# A minibinder against a zinc finger DNA binding protein of Haemaphysalis longicornis

Our target came from a zinc finger DNA binding protein of the tick Haemaphysalis longicornis: MAGNAKEIMKALEDFKREMRTELRSVKDSVKFCSDTCDETKAIGAGLKALRQEIAHLLEANEALQDENKRLTRRVDELEQYTRLNNLEIKGISSDEDPVDVVKKIGDVLKEPVSSHDIDTCHRIPTRKPGETNIVVRFVRRDKRHALLAKARKQKLTTKQLGLSQANAVYVNEHLTQANKQLLGAAIARKKEVAWKFVWTSAGKVFARKDEHMDAVRIQDLSDLTKMTK

The starting design was this 86-residue minibinder: SAIREKIANDTATFDELFDAAKEDPDDPEIAEALARYLERHVRSPPDVDAVRFQLRFYLSSDDGEDNKVLETALDLVREISDRLDQ

The predicted pose of the binder on its target:
Amino acid sequence: MAGNAKEIMKALEDFKREMRTELRSVKDSVKFCSDTCDETKAIGAGLKALRQEIAHLLEANEALQDENKRLTRRVDELEQYTRLNNLEIKGISSDEDPVDVVKKIGDVLKEPVSSHDIDTCHRIPTRKPGETNIVVRFVRRDKRHALLAKARKQKLTTKQLGLSQANAVYVNEHLTQANKQLLGAAIARKKEVAWKFVWTSAGKVFARKDEHMDAVRIQDLSDLTKMTK
Amino acid sequence: SAIREKIANDTATFDELFDAAKEDPDDPEIAEALARYLERHVRSPPDVDAVRFQLRFYLSSDDGEDNKVLETALDLVREISDRLDQ
């Protein structure tokens, strides 16, 4: 009977040892899960802080983009302002001296132009090979404005200038590339919303719905939203 | 296609005829339709100003050279303007 009691006690001690080992493994697993949960909470707090920082950076980015647009508009306006004494002449495809062409145009339009009226005058290339436009800078804006006003009301041809062909000649404001693009966008918007008038004056783009409405100045692409049906 | 139907029905707008003339710069049907439109609808100095500006802007661009339809239209607008000034 003592041998049987001794075997039962050994089996009980073996079972106790196995149970303690399994309980230690469970405790280790619970500690690992608890530590992981704590780490996950810290990550969550970090994500909240990062989301707040991202929101601040997005606001700052938007403010900088708005300031960039404002500064770009100011640069474009200053560039156009420097061109208020200028005219651009299209349709003179010959090798004629640009100054002589401007003087001939003045004579045809009955707005005489002397050498003293001209600050600079030169040809600029076009996309078509062998064709150039003339850019003339007048000393006085009054002379530039008078010539432009007369050129808008009268047909000009190269024949009237004493040249060999009867090609159309156009005297226009010397718009910056940005203002040419803005004008084109305003014309497209006019068509879209059925407004009647888009024009330039003193290098500025204007639109008007009809003869009964006030003119609206278009200073950048965002101003196109001022043109509504 | 759609513009030709509007020309036949005499319902095309200035901007529709203008856009058609960009596509077919020598087409006599478009030229005739545009002339009819201008004689009928350009009746005041503001109308002249609007149409003349748009024609001059396009014709003075690199894309506008050799467009006989629009050049003829601009000539007609100048004639209409002269008649209105009397």

Every structure here was predicted, and every binding outcome was inferred from those predictions rather than measured.

Let's begin with the site. The binder's helix 4 lay across the target's Leu183, Ile187, Phe197 and Trp199, and continued to its Tyr170 and Asn172. Elsewhere, acidic binder residues met basic target residues: helix 2 paired with Lys190 and Lys191, the loop after helix 4 with Lys90, Arg127 and Lys128, and helix 5 with Lys155. A script chose the replacements, applying each set to the best design so far, which we'll call the parent.

## Helix 4 and the acidic loop

In trial 1, with L59M and D62Y in place, the binder was predicted to bind far worse. In the parent, Leu59 rested on the target's Tyr170, while Asp62 formed salt bridges with the target's Lys90 and Arg127 and a hydrogen bond to the Arg127 backbone. The variant could not be placed reliably on the target. Losing that negative charge is a plausible cause, though the methionine may have contributed.

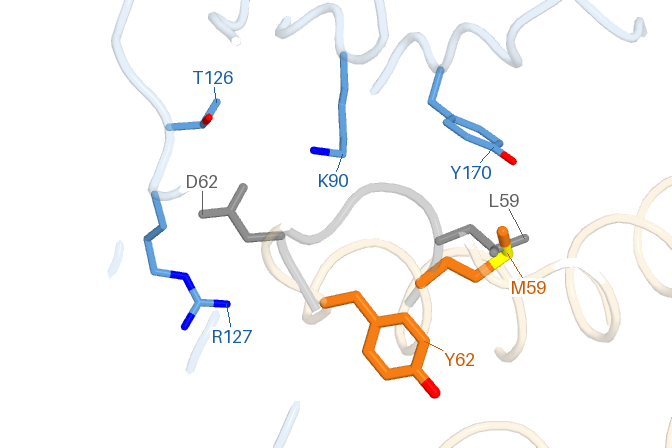
D62Y and L59M overlaid on the parent's pose, with old side chains gray, new ones orange, and target Lys90, Thr126, Arg127 and Tyr170 blue. Throughout, dashed lines are the polar contacts of just the one model drawn; a bond that most other predictions lack is treated as absent in the text.

When the binder took on F53I in trial 2, its modelled engagement was severely impaired. The binder's Phe53 had nestled against the target's Leu183, Val198, Trp199 and Thr200, and with isoleucine no dependable complex emerged. Isoleucine is also hydrophobic, so this patch probably needed the reach or flat face of the ring.

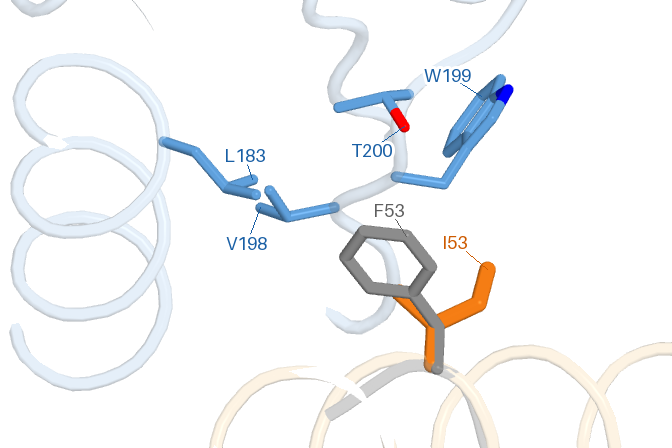
F53I overlaid on the parent's pose, beside target Leu183, Val198, Trp199 and Thr200.

When D47F was introduced in trial 3, the predicted complex was far weaker. The binder's Asp47, in helix 4, had only grazed the target's Phe197. You might imagine two rings pairing up, but the variant's position was uncertain, and so faint a contact does not explain the loss.

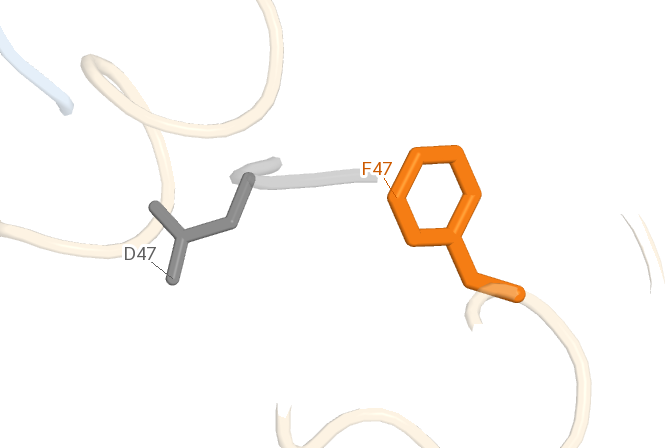
D47F overlaid on the parent's pose, with no target residue near enough to draw.

Trial 4 tried R56K with L59F, and computed binding dropped sharply. The binder's Arg56 had leaned on the target's Arg152 and hydrogen-bonded to its Asn172 and Val171 backbone, while Leu59 met the target's Tyr170. No trustworthy new contacts emerged. Lysine lacks arginine's broad array of hydrogen-bond donors, and phenylalanine may have crowded the tyrosine.

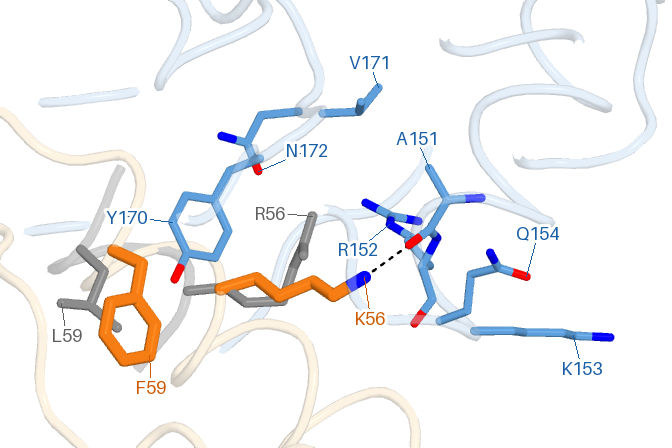
R56K and L59F, with target residues including Arg152, Tyr170, Val171 and Asn172.

In trial 5, the predicted affinity conferred by R56K and E71H trailed the parent's by a long way. The binder's Glu71, in helix 5, had merely brushed the target's Tyr170, and the variant found no convincing placement. Suspicion again fell on losing Arg56's hydrogen bonds, although R56K was never tested alone.

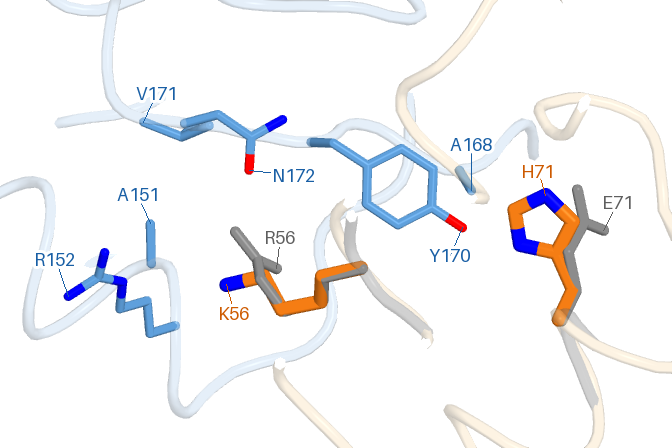
R56K and E71H overlaid on the parent's pose, near target Arg152, Tyr170, Val171 and Asn172.

With Q54W in place, the trial 6 binder was expected to bind far worse. Its Gln54 had done double duty, touching the target's Ile187 and hydrogen-bonding to Lys190. Where tryptophan would sit was unresolved, but it is much bulkier and has no side-chain oxygen to accept that bond, so either difference could have mattered.

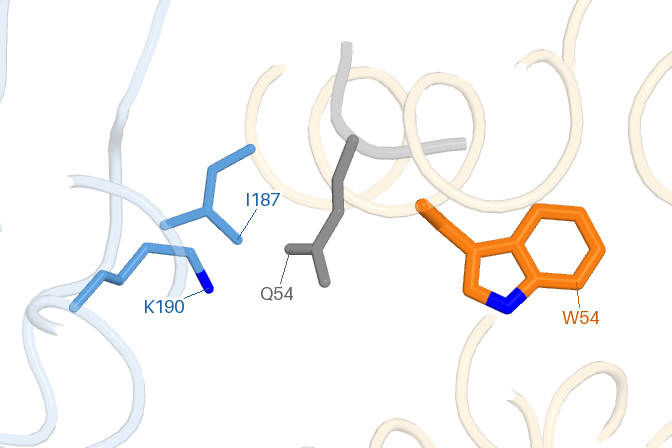
Q54W overlaid on the parent's pose, beside target Ile187 and Lys190.

Once the binder took on F53Y and S60N in trial 7, its predicted engagement was greatly impaired. The binder's Phe53 had occupied the patch around the target's Trp199, and Ser60 had touched the target's Tyr170 while hydrogen-bonding to Asn172. Without a reliable complex, we can only infer that an added hydroxyl at 53, a larger side chain at 60, or both fitted poorly.

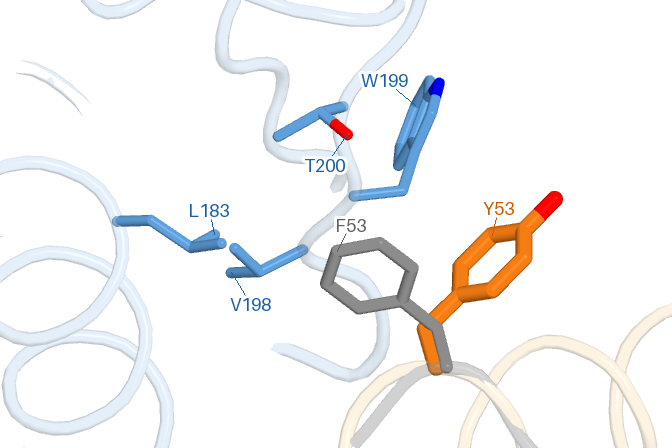
F53Y overlaid on the parent's pose, among target Leu183, Val198, Trp199 and Thr200.

## Along the target's aromatic residues

When L59V was introduced in trial 8, the modelled complex was far tighter, and this design became the parent. The binder's Val59 lay against the target's Tyr170, just as leucine had, while its Pro46 lost contact with the target's Phe197. Perhaps the shorter side chain let helix 4 settle more comfortably, but the contacts alone do not account for the gain.

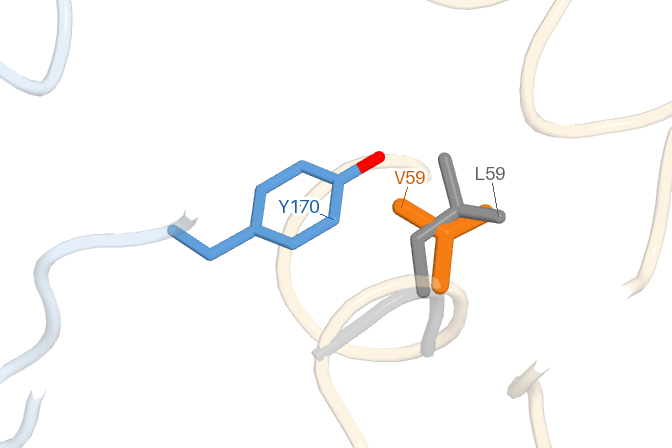
L59V beside target Tyr170.

Trial 9 tried P46E with E65D, and binding fell steeply in the model. The parent's Pro46 now touched the target's Glu211, and its Glu65 formed salt bridges to the target's Lys90 and Lys128, close to Glu131. The variant had no well-defined position. A glutamate at 46 might have repelled Glu211, or the shorter aspartate might have fallen short of the lysines.

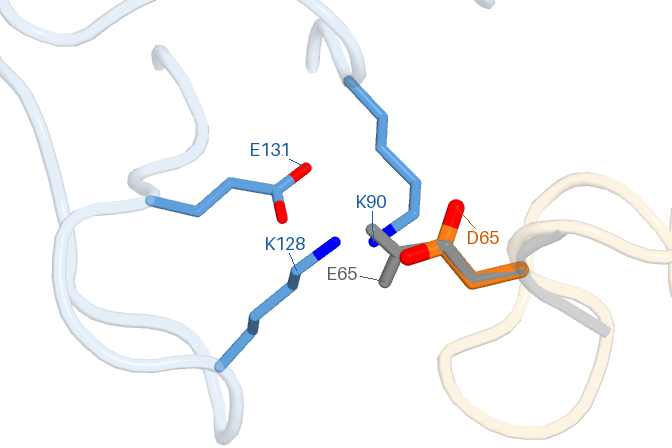
E65D overlaid on the parent's pose, near target Lys90, Lys128 and Glu131.

In trial 10, the computed affinity with S60W and L74I lagged far behind the parent's. The binder's Ser60 had fitted against the target's Tyr170 and Asn172, whereas Leu74, in helix 5, scarcely reached Tyr170. The new contacts were uncertain. Tryptophan's bulk in a serine's space seems the likelier cause, though the pair was not separated.

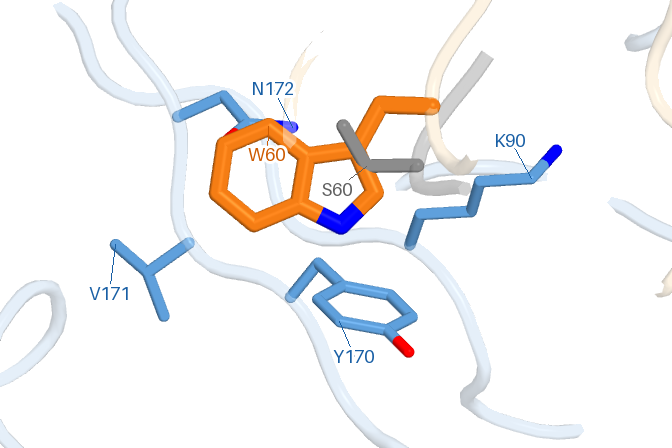
S60W overlaid on the parent's pose, near target Lys90, Tyr170, Val171 and Asn172.

With F53Y and E65D in place for trial 11, predicted binding was far worse. The parent's Phe53 contacted the target's Leu183, Trp199 and Thr200, and its Glu65 paired with the target's Lys90 and Lys128. No credible arrangement was found for the variant. Burying a hydroxyl or shortening the acid could each have been costly.

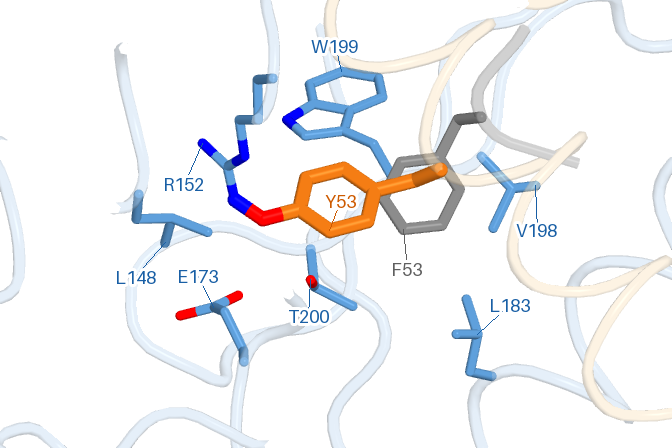
F53Y with target residues including Arg152, Leu183, Trp199 and Thr200.

When the binder took on F53Y and S60D in trial 12, its expected engagement was badly impaired. The variant's placement was again doubtful. Aspartate would bring a charge to where the binder's neutral Ser60 had bonded to the target's Asn172. Every design with Tyr53 fared poorly, which hints that the patch preferred a plain ring, but each carried another replacement too.

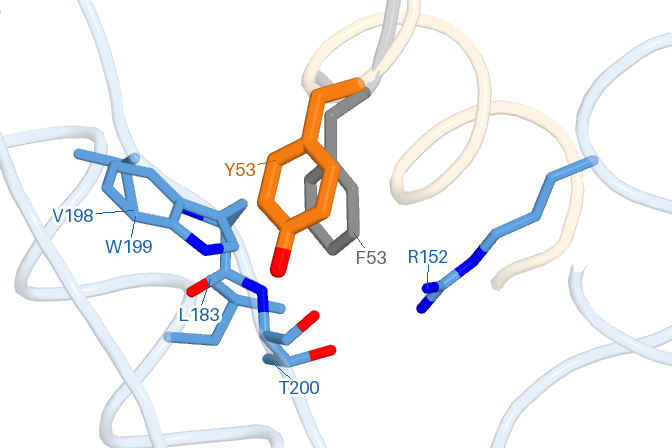
F53Y overlaid on the parent's pose, near target Arg152, Leu183, Val198, Trp199 and Thr200.

## The charged flanks

When D19L was introduced in trial 13, the computed complex was far weaker. The binder's Asp19, in helix 2, had formed a salt bridge with the target's Lys191. Leucine cannot do that, and the variant could not be positioned with confidence, suggesting that this charge pair helped anchor the binder.

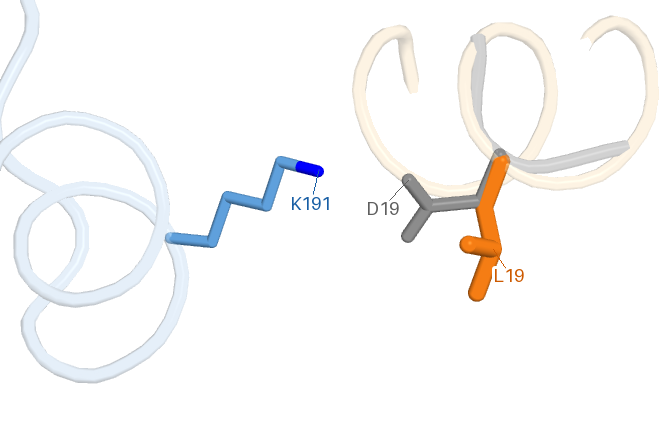
D19L overlaid on the parent's pose, beside target Lys191.

Trial 14 tried F18Y with D47E, and predicted binding rose, so both joined Val59 in the parent. In helix 2, the binder's Phe18 had made no consistent target contact, while Tyr18 just reached the target's Ile187. The binder's Glu47, like the aspartate before it, sat near the target's negative Glu211, but it added a salt bridge to Lys196.

Meanwhile, the binder's Pro46 left Glu211, and its Glu65 and Asp66 lost salt bridges to the target's Lys90 and Lys128, respectively. Glutamate's longer reach may have helped, but neither replacement can take sole credit.

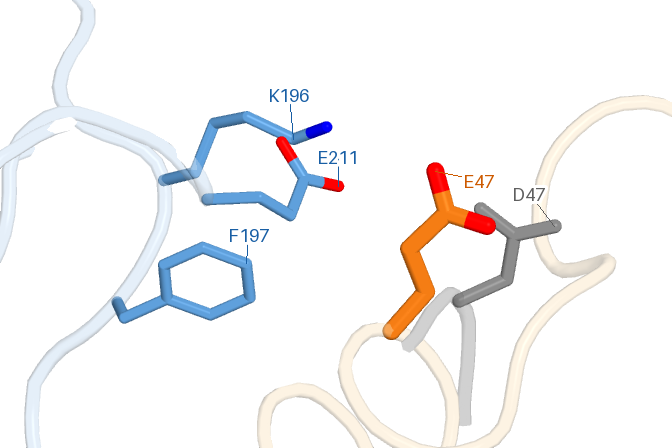
D47E with target Lys196, Phe197 and Glu211.

In trial 15, the modelled affinity conferred by P46E and D63E roughly equalled that of the parent, which was kept. The parent's Pro46 was back against the target's Phe197. Glu46 preserved that contact and gained a salt bridge to the target's Arg208, though near the like charge of Glu211. In the binder's loop, Asp63's salt bridge to the target's Arg127 dwindled to a glancing touch with Glu63. Gains and losses may have cancelled, and P46E was evidently tolerable in this setting.

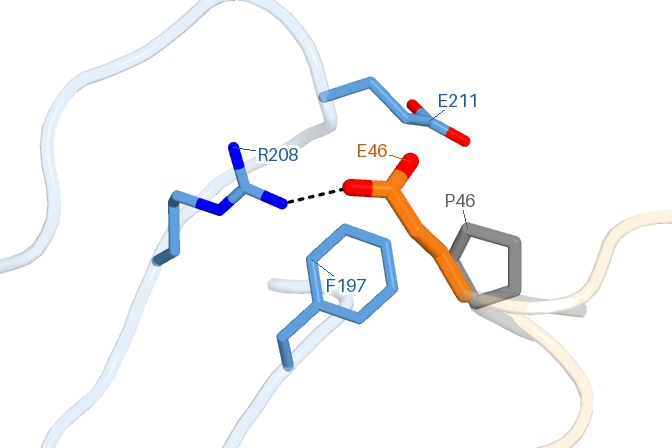
P46E with target Phe197, Arg208 and Glu211.

With E71K and R78Y in place in trial 16, the binder was predicted to bind better, and both were carried forward. In helix 5, Glu71 had lacked a stable target contact, and Lys71 only skimmed the target's Tyr170. The binder's Arg78 had rested on the target's Lys155, whereas Tyr78 spread across Lys153, Gln154 and Lys155.

The binder's Arg52 also gained contact with the target's Arg152 and Lys153, including a hydrogen bond to the Arg152 backbone, while Arg56 stopped leaning on Arg152. A neutral ring plausibly suited this lysine-rich stretch better than another positive charge, although Lys71 may have contributed.

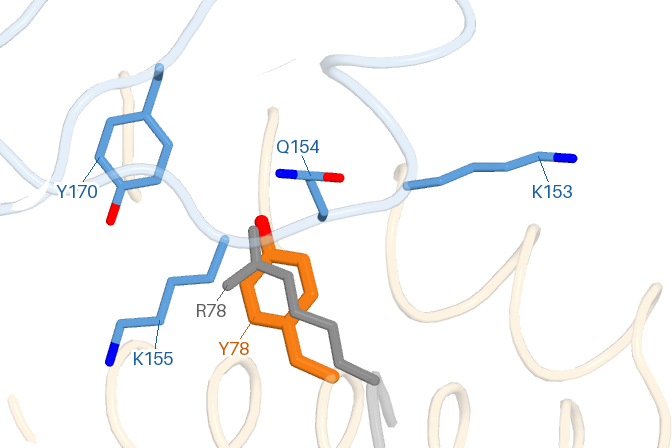
R78Y with target Lys153, Gln154, Lys155 and Tyr170.

## The interface as a whole

The best design carried F18Y, D47E, L59V, E71K and R78Y: SAIREKIANDTATFDELYDAAKEDPDDPEIAEALARYLERHVRSPPEVDAVRFQLRFYVSSDDGEDNKVLKTALDLVYEISDRLDQ

It was predicted to bind far better than the start, in a confidently modelled complex. There, the binder's Glu47 no longer bridged to the target's Lys196, and its Glu65 had regained the target's Lys90, so we should treat those salt bridges cautiously.

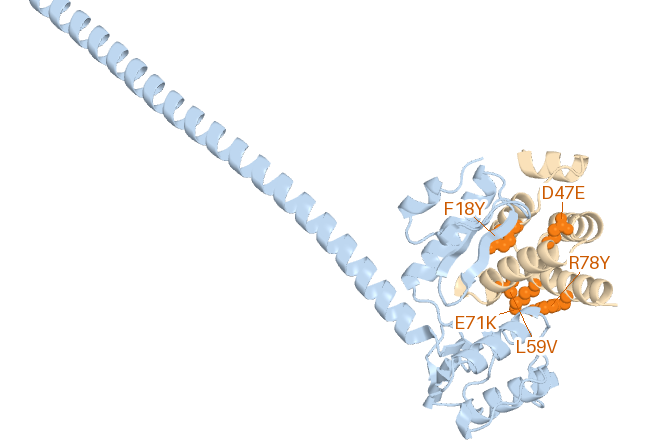
The whole final complex, with the target pale blue, the binder pale orange and side chains that differ from the start as orange spheres.

So what did this target want? The predictions favored a central binder helix with Phe53 and Phe57 on the target's hydrophobic patch, Gln54, Arg56 and a small Ser60 supplying hydrogen bonds, and a compact valine at 59 against the target's Tyr170. That valine was the only gain traced to a single replacement. Around this core, they favored acids at binder positions 15, 19, 62, 63, 65 and 75, facing the target's basic residues, and a helix 5 with Tyr78 along the target's Lys153 to Lys155.

The predictions argued against isoleucine at 53, large aromatics at 47 or 54, and leucine in place of the acid at 19. Less certainly, because these came in pairs, they also disfavored tyrosine at 53 or 62, lysine at 56, aspartate at 65, and larger side chains at 59 or 60.